# Mutational analysis of a minibinder against a histidine kinase domain-containing protein

The target is a histidine kinase domain-containing protein from Nitrosopumilus ureiphilus.

Target sequence (possibly a single domain): MVFIRTSELRMITCDLKEIIKSSINEVRFPSDIKLYSSLESCVLQCDVMKIRGIITNILQNAVQAIGLKGEINISLEEDTDYAIIKITDSGPGIPDENIEQIFEPMFTTKDEGTGLGLASCKQFLEMHNGSIAVNNNPTAFTIKLPKIRSESI

Starting minibinder sequence: SLQQRLDRGPFDEDKLQRFVDGYARNIVRLEEKLAEFARRREAGEPSDPEFEAELEAEAQARYDLYRRYLPLLRVKLEEVKAEKAAAERQ

This is the structural model for those sequences.
Amino acid sequence: MVFIRTSELRMITCDLKEIIKSSINEVRFPSDIKLYSSLESCVLQCDVMKIRGIITNILQNAVQAIGLKGEINISLEEDTDYAIIKITDSGPGIPDENIEQIFEPMFTTKDEGTGLGLASCKQFLEMHNGSIAVNNNPTAFTIKLPKIRSESI
Amino acid sequence: SLQQRLDRGPFDEDKLQRFVDGYARNIVRLEEKLAEFARRREAGEPSDPEFEAELEAEAQARYDLYRRYLPLLRVKLEEVKAEKAAAERQ
């Protein structure tokens, strides 16, 4: 048995801008929350359903954190090696007590059948050889995805 | 489940304390948010009452979950503190 495991991701060539636009369309924003977007086209390989789910989750968390009135900024830029998605919200932020722990499986309150937790988001991004990070003041999630797919082992 | 995750020890006392403190802060934030949703609903302020009711229901579900989980975290934290105190007396 030469291969004991394979990638669980369904990698296809996609334009990350279109995935982000799809996530924006899935999220319902209260009328007093303003969404601003600045999206460059960036073609790479990814699992579209996983990446869309991650972006949708972060946008929904932003709406929940803001509540009724505020702003969300989402940008897609690239550097030499990475596509970089940044999602910033005007909400009160993540409690300082939790900022270092929000990606740990213990922190999540999501059941397996009810949605995507941040720990799962981090796992899926790591399977893409990417990363996710968060900062406060303002709350900003930063996702990095490699533009050139590494050969699978 | 939370109990399965708590069973996966070992836990650092400082890490558990931060979980407890963060959950407690989230409960306070959710209480404030739920009070504002209720005030708006009673005053007839929502322009889309069904959508705002969905947001309120989601906030309520998260509040209920934190309220259920926080006591479990506190029990675990006290167990870890007691174990540490016993070890230090040795």
């Amino acid at each position: 048995m030469v291969f004991i495991r394979t990638s669980e991701l369904r990698m296809i060539t996609c334009d990350l801008k279109e995935i982000i636009k799809s996530s924006i369309n899935e999220v319902r924003f209260p009328s007093d929350i303003k969404l601003y977007s600045s999206l460059e086209s960036c073609v790479l390989q990814c699992d579209v359903m996983k990446i869309r789910g991650i972006i949708t989750n972060i946008l929904q968390n932003a709406v929940q954190a803001i509540g009724l009135k505020g702003e969300i900024n989402i940008s897609l830029e690239e550097d030499t090696d990475y596509a970089i998605i940044k999602i910033t919200d005007s909400g009160p932020g993540i409690p300082d007590e939790n900022i270092e722990q929000i990606f740990e499986p213990m922190f999540t309150t999501k059941d397996e059948g009810t949605g995507l937790g941040l720990a799962s988001c981090k796992q899926f991004l790591e399977m893409h050889n990417g990363s996710i990070a968060v900062n406060n003041n303002p709350t900003a999630f930063t996702i990095k995805l490699p533009k050139i797919r590494s050969e699978s082992i | 489940s939370l109990q399965q995750r708590l069973d996966r020890g070992p836990f650092d006392e400082d890490k558990l304390q931060r979980f407890v403190d963060g959950y407690a802060r989230n409960i306070v934030r959710l209480e404030e948010k739920l009070a504002e949703f209720a005030r708006r609903r009673e005053a007839g302020e929502p322009s889309d009452p069904e959508f705002e009711a969905e947001l309120e229901a989601e906030a309520q579900a998260r509040y209920d979950l934190y309220r259920r989980y926080l006591p479990l975290l506190r029990v675990k934290l006290e167990e870890v503190k007691a174990e540490k105190a016993a070890a230090e007396r040795q």

Every structure and binding outcome described here is a computational prediction, not a measurement.

## 1. R40H

R40H is expected to help. In helix 2 of the binder, Arg40 rests against target Leu68, and His40 keeps that contact. A hydrogen bond also appears between binder Ser47 and target Ser31. A compact ring may suit the nonpolar leucine better than a long, charged side chain does, although the benefit could be indirect. This variant becomes the working design.

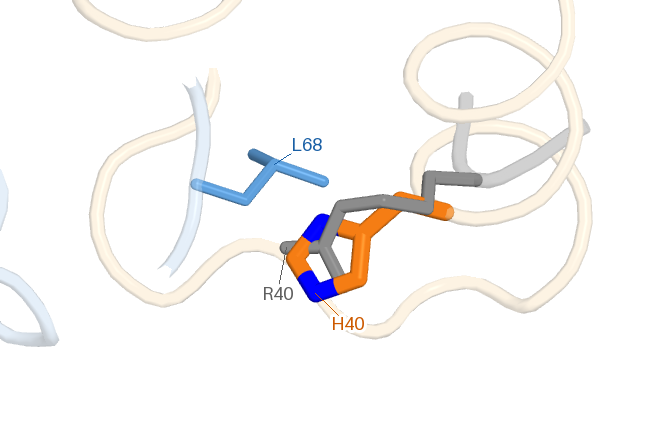
R40H beside target Leu68, with the old side chain in gray, the new one in orange and the target in blue. These views use one predicted model apiece and draw its polar contacts as dashes; the discussion ignores those that don't recur across predictions.

## 2. F19Y

With F19Y, the design is predicted to bind far worse. Binder Phe19, in helix 2, lies against target Gln101, Glu104, Met106 and Phe107. Tyrosine adds only a hydroxyl group, yet the variant cannot be placed reliably on the target, so no contacts are available to explain the drop. The working design is unchanged.

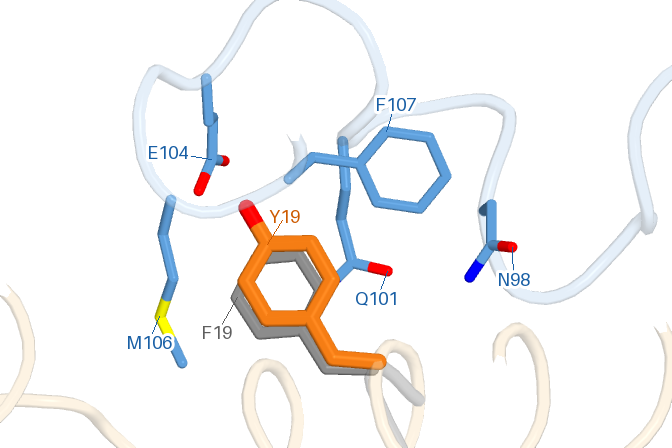
F19Y overlaid on the earlier pose, with target Asn98, Gln101, Glu104, Met106 and Phe107.

## 3. L2Y, R18K and N26Y

The variant combining L2Y, R18K and N26Y ranks higher. In binder helix 1, Leu2 has no stable partner, whereas Tyr2 reaches target Met106. In helix 2, Lys18 keeps the backbone hydrogen bond to target Asn98 but lies against target Gln101 instead of Glu97. Binder Tyr26 retains the asparagine's contact with target Pro95 and adds Phe107.

The new rings plausibly cover more nonpolar surface, but the individual contributions are not separated. All three mutations are carried forward.

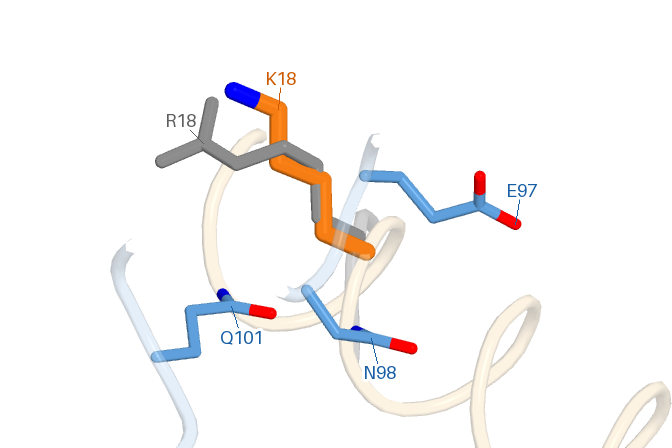
R18K with target Glu97, Asn98 and Gln101.

## 4. Y2H

The predicted effect of Y2H is strongly negative. Binder His2 does not maintain the tyrosine's contact with target Met106. Nearby, binder Arg5 loses both its own Met106 contact and its hydrogen bond to the backbone of target Pro105. The smaller, more polar ring may therefore unsettle this part of helix 1 beyond the mutated position. Tyr2 stays.

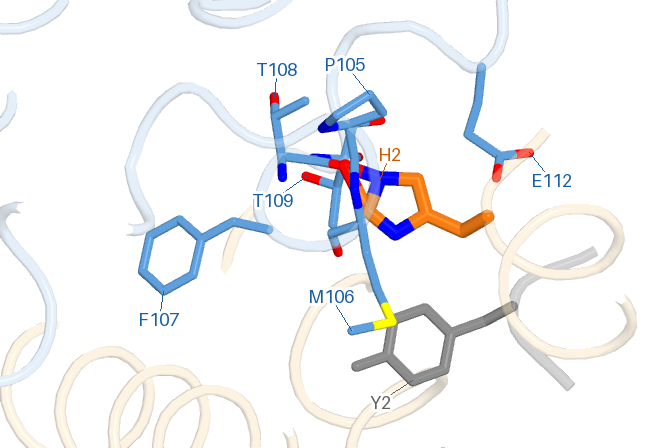
Y2H near target Pro105 through Thr109 and Glu112.

## 5. F19M and Y23F

Together, F19M and Y23F are expected to make a much weaker binder. In the working design, both helix 2 rings touch target Phe107, and binder Tyr23 also hydrogen-bonds to that residue's backbone. Neither replacement holds a stable contact. The binder shifts, separating its Lys15, Lys18 and Tyr26 from target Glu104, Gln101 and Phe107, respectively. Loss of the ring at 19, the hydroxyl at 23 or both could be responsible, and neither mutation is kept.

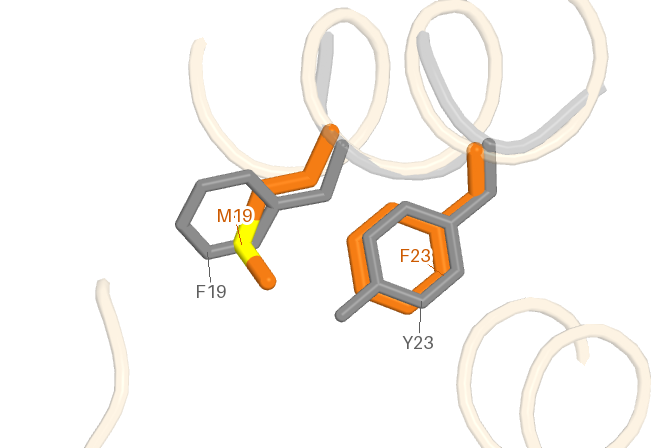
F19M and Y23F, with the old binder superimposed on the new pose.

## 6. K15W

K15W is expected to hurt. Lys15, in binder helix 2, forms a salt bridge with target Glu104. Tryptophan keeps the backbone hydrogen bond to target Gln101 and leans against that residue, but has no charge to pair with the glutamate. The pose shifts, and binder Tyr26 and Arg29 lose contact with target Pro95. Lost charge and added bulk are both plausible causes, and the working design retains Lys15.

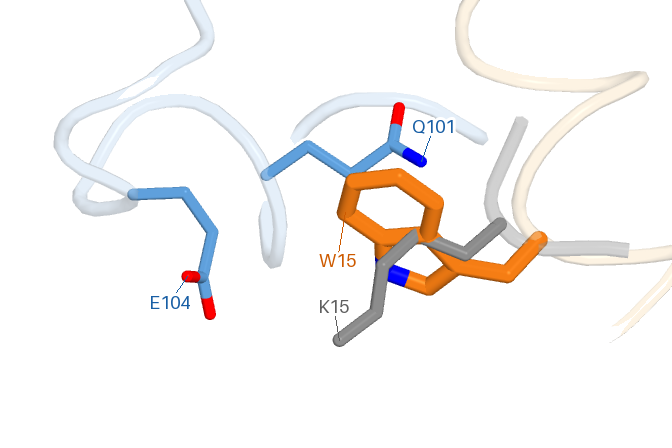
K15W with target Gln101 and Glu104.

## 7. R29A

The R29A variant ranks far lower. From helix 2, binder Arg29 lies along target Pro92 and Pro95 and hydrogen-bonds to the backbone of Gly93. Alanine makes none of these contacts, and binder Lys18 also disengages from target Asn98 and Gln101. This target loop appears to favor a long side chain that can cover proline rings and donate a hydrogen bond at its tip. Arg29 is retained.

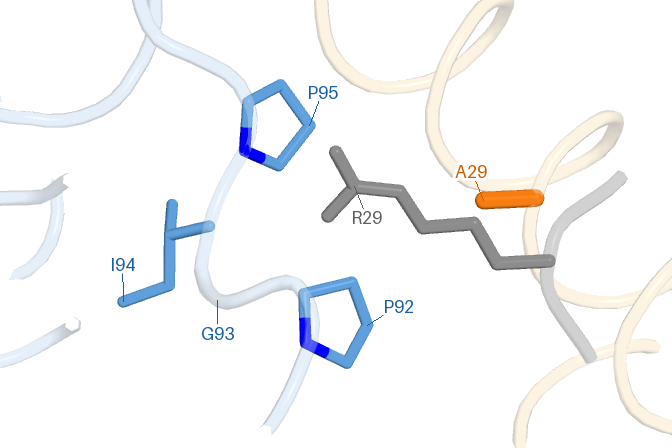
R29A beside target Pro92, Gly93, Ile94 and Pro95.

## 8. F19Y and Y69R

A variant carrying F19Y and Y69R is predicted to bind better. Binder Tyr19 preserves the phenylalanine's packing and adds a hydrogen bond to target Glu104. In helix 3, Arg69 trades the tyrosine's contact with target Thr109 for a hydrogen bond to the Thr108 backbone and a salt bridge with Asp111. Binder Tyr2 gains a hydrogen bond to the backbone of target Met106, while binder Lys15 loses its bond to target Gln101.

Because F19Y alone is strongly unfavorable in an earlier design, its effect seems to depend on context, perhaps on Arg69 or the mutations from variant 3. Both mutations enter the working design.

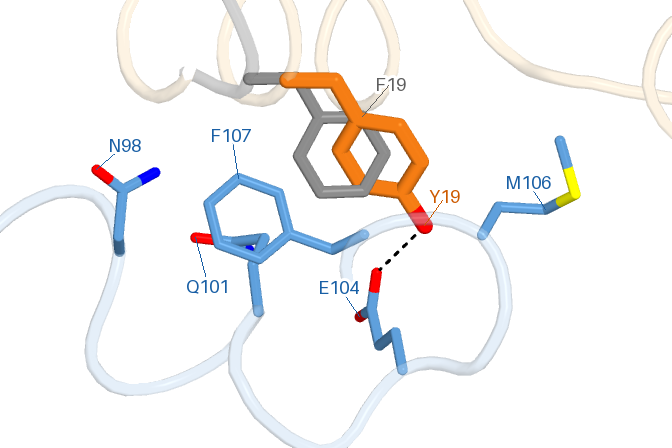
F19Y among target Asn98, Gln101, Glu104, Met106 and Phe107.

## 9. Y19R

Y19R has a negative predicted effect. Binder Arg19 forms a salt bridge with target Glu104 and a hydrogen bond to Gln101, but gives up the ring's contacts with Met106 and Phe107. Binder Tyr2 and Lys18 also lose hydrogen bonds, although Lys15 and Arg62 gain them. The new polar interactions apparently do not compensate for uncovering the nonpolar patch, and Tyr19 remains.

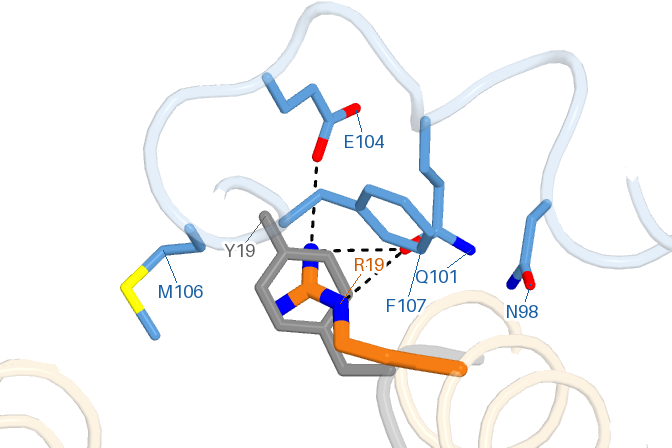
Y19R with target Asn98, Gln101, Glu104, Met106 and Phe107.

## 10. K18Y, H40F and E54D

Combining K18Y, H40F and E54D is expected to hurt substantially. Binder Tyr18 hydrogen-bonds to target Gln101 but lacks the lysine's backbone bond to Asn98. Binder Phe40 touches target Leu68 as histidine does, and Asp54 in helix 3 loses a marginal contact with target Arg28. Binder Tyr23 switches its hydrogen bond from the backbone of target Phe107 to that of Met106, suggesting that helix 2 sits differently. No single mutation can be blamed, and none is kept.

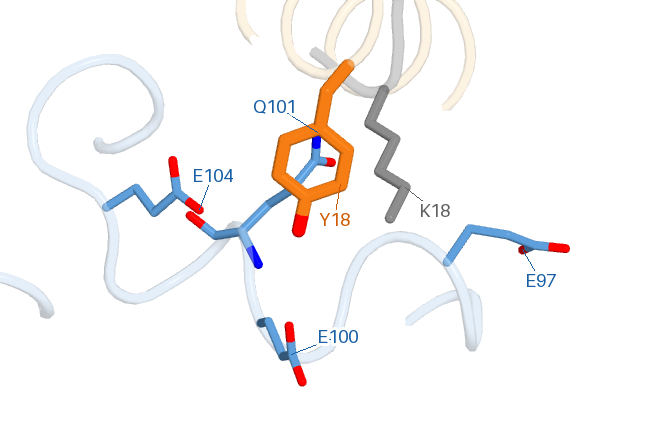
K18Y near target Glu97, Glu100, Gln101 and Glu104.

## 11. Y26F and E52L

The variant with Y26F and E52L ranks much lower. In the working design, Tyr26 contacts target Pro95 and Phe107, while Glu52 in helix 3 meets target Leu68. The mutations remove a hydroxyl and a negative charge, but the resulting complex is too uncertain to show which loss matters. Both are discarded.

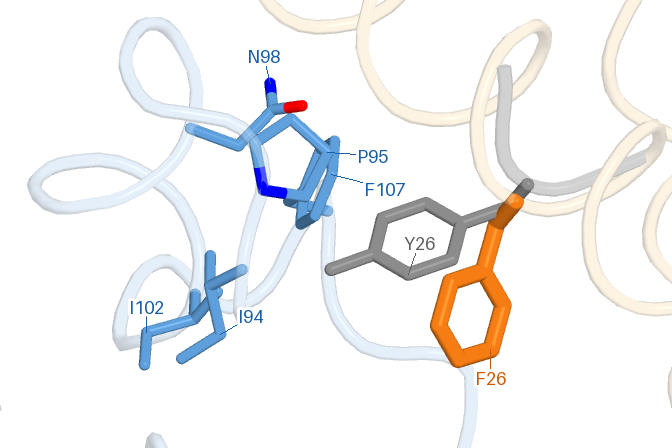
Y26F overlaid on the earlier pose, with target Ile94, Pro95, Asn98, Ile102 and Phe107.

## 12. Y19N

Y19N is expected to give a weaker binder. The short asparagine only grazes target Asn98, Gln101, Met106 and Phe107, and the hydrogen bond to Glu104 disappears. Binder Tyr2 and Tyr23 also lose their bonds to the target backbone. As with arginine, a polar side chain seems a poor substitute for the broad surface of an aromatic ring. The working design keeps Tyr19.

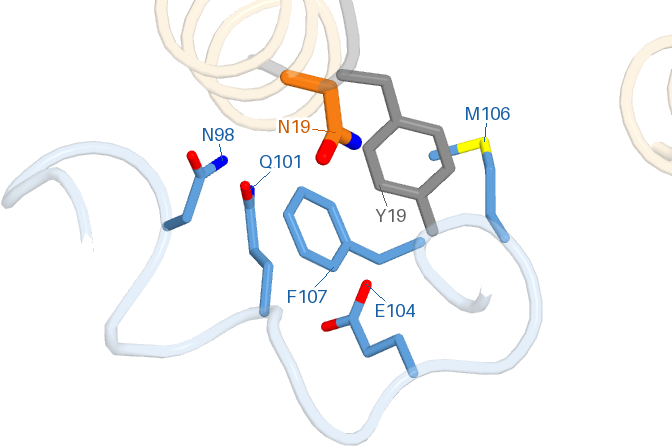
Y19N facing target Asn98, Gln101, Glu104, Met106 and Phe107.

## 13. L55Y

With L55Y, predicted binding is far worse. Leu55, in binder helix 3, sits against target Pro30. Tyrosine keeps this contact, reaches target Val63 and hydrogen-bonds to the Arg28 backbone. However, the neighboring binder loop changes its interactions: Asp48 loses its salt bridge with target Arg28, and Ser47 bonds to target Asp32 instead of Ser31. Accommodating the larger ring may cost more than its new contacts return, and Leu55 stays.

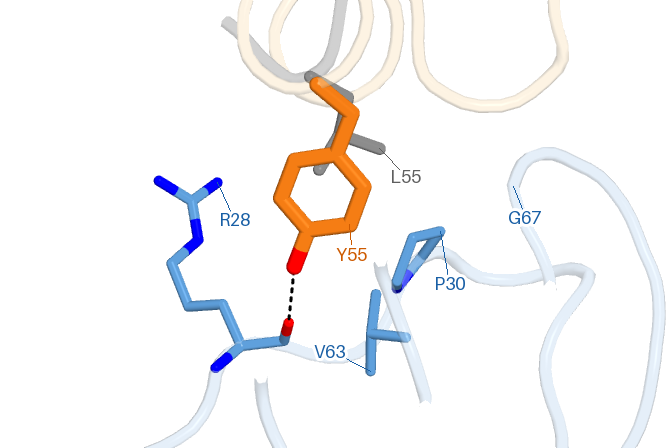
L55Y with target Arg28, Pro30, Val63 and Gly67.

## 14. G22A

G22A ranks lower than the working design. Gly22, in binder helix 2, is just within reach of target Asn98 and Phe107. The added methyl group contacts Phe107, while target Asn98 exchanges its hydrogen bond to the binder's Lys18 backbone for one to binder Arg25. Glycine may allow a close approach that even alanine disturbs. The mutation is dropped.

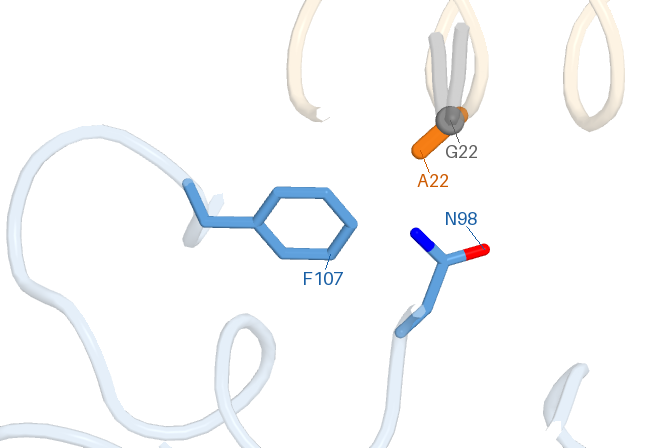
G22A beside target Asn98 and Phe107.

## 15. K18Q, E54Q and E58N

The joint predicted effect of K18Q, E54Q and E58N is strongly negative. Binder Gln18 only brushes target Asn98 and Gln101, and Gln54 loses the faint contact with target Arg28. In helix 3, Glu58 lies against target Gln64 and hydrogen-bonds to it, whereas the shorter Asn58 scarcely reaches it. Binder Leu55 also leaves target Pro30. Both helices appear to loosen, but the effects cannot be assigned individually, and the set is not adopted.

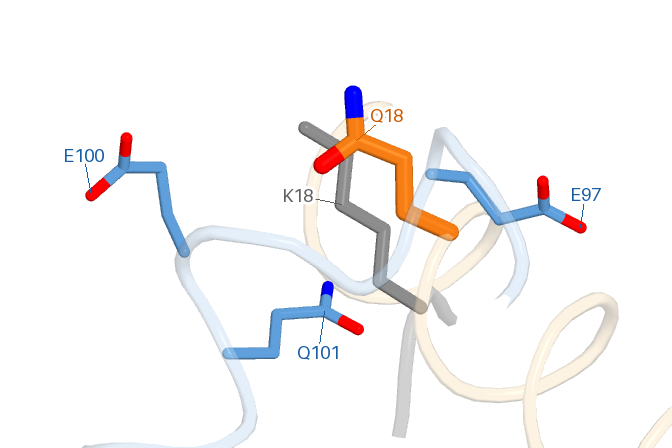
K18Q near target Glu97, Glu100 and Gln101.

## 16. Y26S

The Y26S variant is expected to be a far weaker binder. Binder Tyr26 spans target Pro95 and Phe107, whereas serine makes no lasting contact and the binder adopts a different pose. This single mutation suggests that a large side chain linking the two nonpolar residues helps hold the working design in place. Tyr26 is kept.

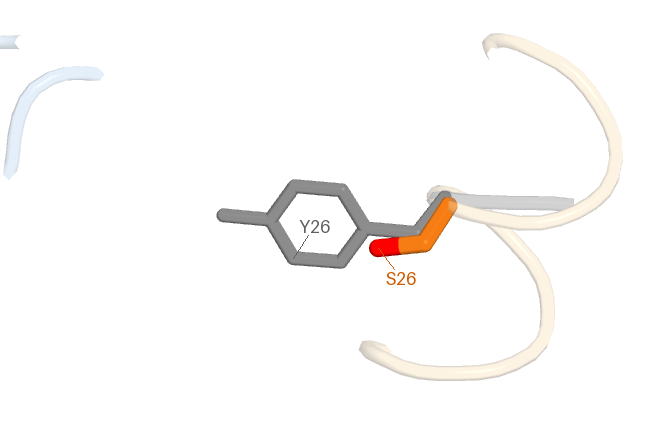
Y26S, with the old binder superimposed on the new pose.

## 17. K33Q

The predicted effect of K33Q is positive. Lys33, in binder helix 2, hydrogen-bonds to the backbones of target Gln64 and Ala65, while glutamine keeps only the Gln64 bond. The contacts alone do not explain the gain. One possibility is that a neutral amide is easier than a charged amine to shield from water at the interface. Gln33 joins the working design.

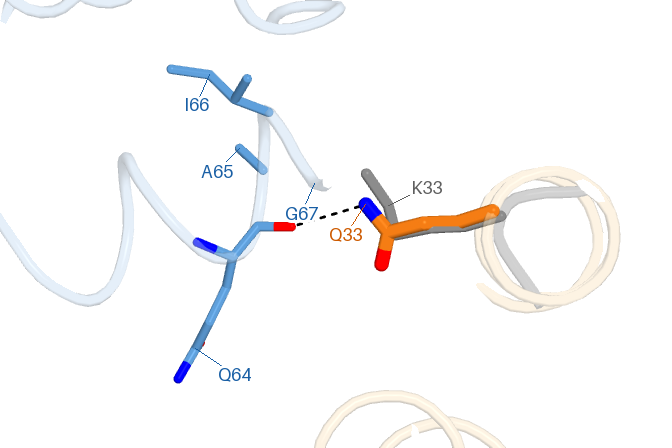
K33Q with target Gln64, Ala65, Ile66 and Gly67.

## 18. R25K

R25K leaves predicted binding essentially unchanged. At this position in binder helix 2, arginine and lysine both lie against target Pro95 and form a salt bridge with Glu97. Either long, positively charged side chain appears adequate. The working design retains Arg25.

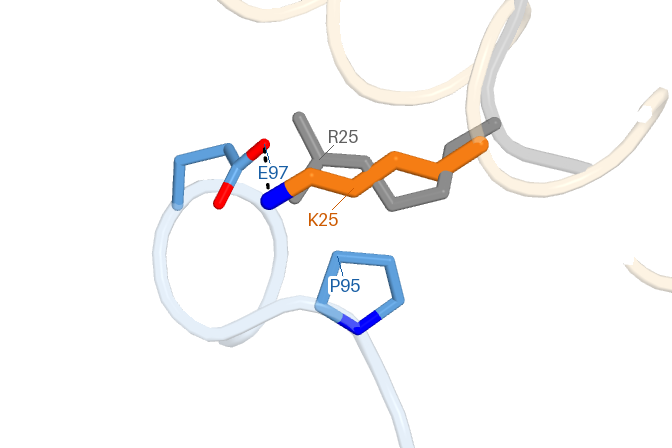
R25K beside target Pro95 and Glu97.

## Final design and target preferences

The best design is variant 17, which carries L2Y, R18K, F19Y, N26Y, K33Q, R40H and Y69R. It ranks far higher than the starting design, and its interface is predicted with confidence.

Final sequence: SYQQRLDRGPFDEDKLQKYVDGYARYIVRLEEQLAEFARHREAGEPSDPEFEAELEAEAQARYDLYRRRLPLLRVKLEEVKAEKAAAERQ

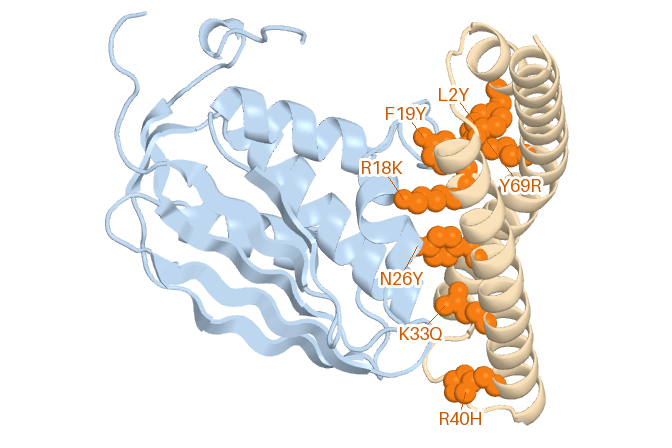
The final complex, with the target in pale blue, the binder in pale orange and side chains that differ from the start as orange spheres.

The predictions favor aromatic coverage of target Pro95, Met106 and Phe107. Binder tyrosines 2, 19, 23 and 26 supply it, and the first three also form hydrogen bonds. At position 19, tyrosine is favorable only in the later sequence context, and Tyr23 is never tested alone.

Around this core, the predictions favor arginine at binder position 29 for the target's Pro92–Pro95 loop, and accept arginine or lysine at 25 opposite target Glu97. They prefer glutamine at 33 beside the target Gln64 backbone and histidine at 40 against target Leu68. Binder Lys18, Glu58 and Arg69 add hydrogen bonds, although their support comes only from combined mutations.

The changes to avoid, according to the predictions, are smaller or nonaromatic replacements for the core tyrosines, truncation of binder Arg29, and added bulk at binder Lys15, Gly22 or Leu55. New contacts tend not to improve predicted binding when they come at the expense of the surrounding interface.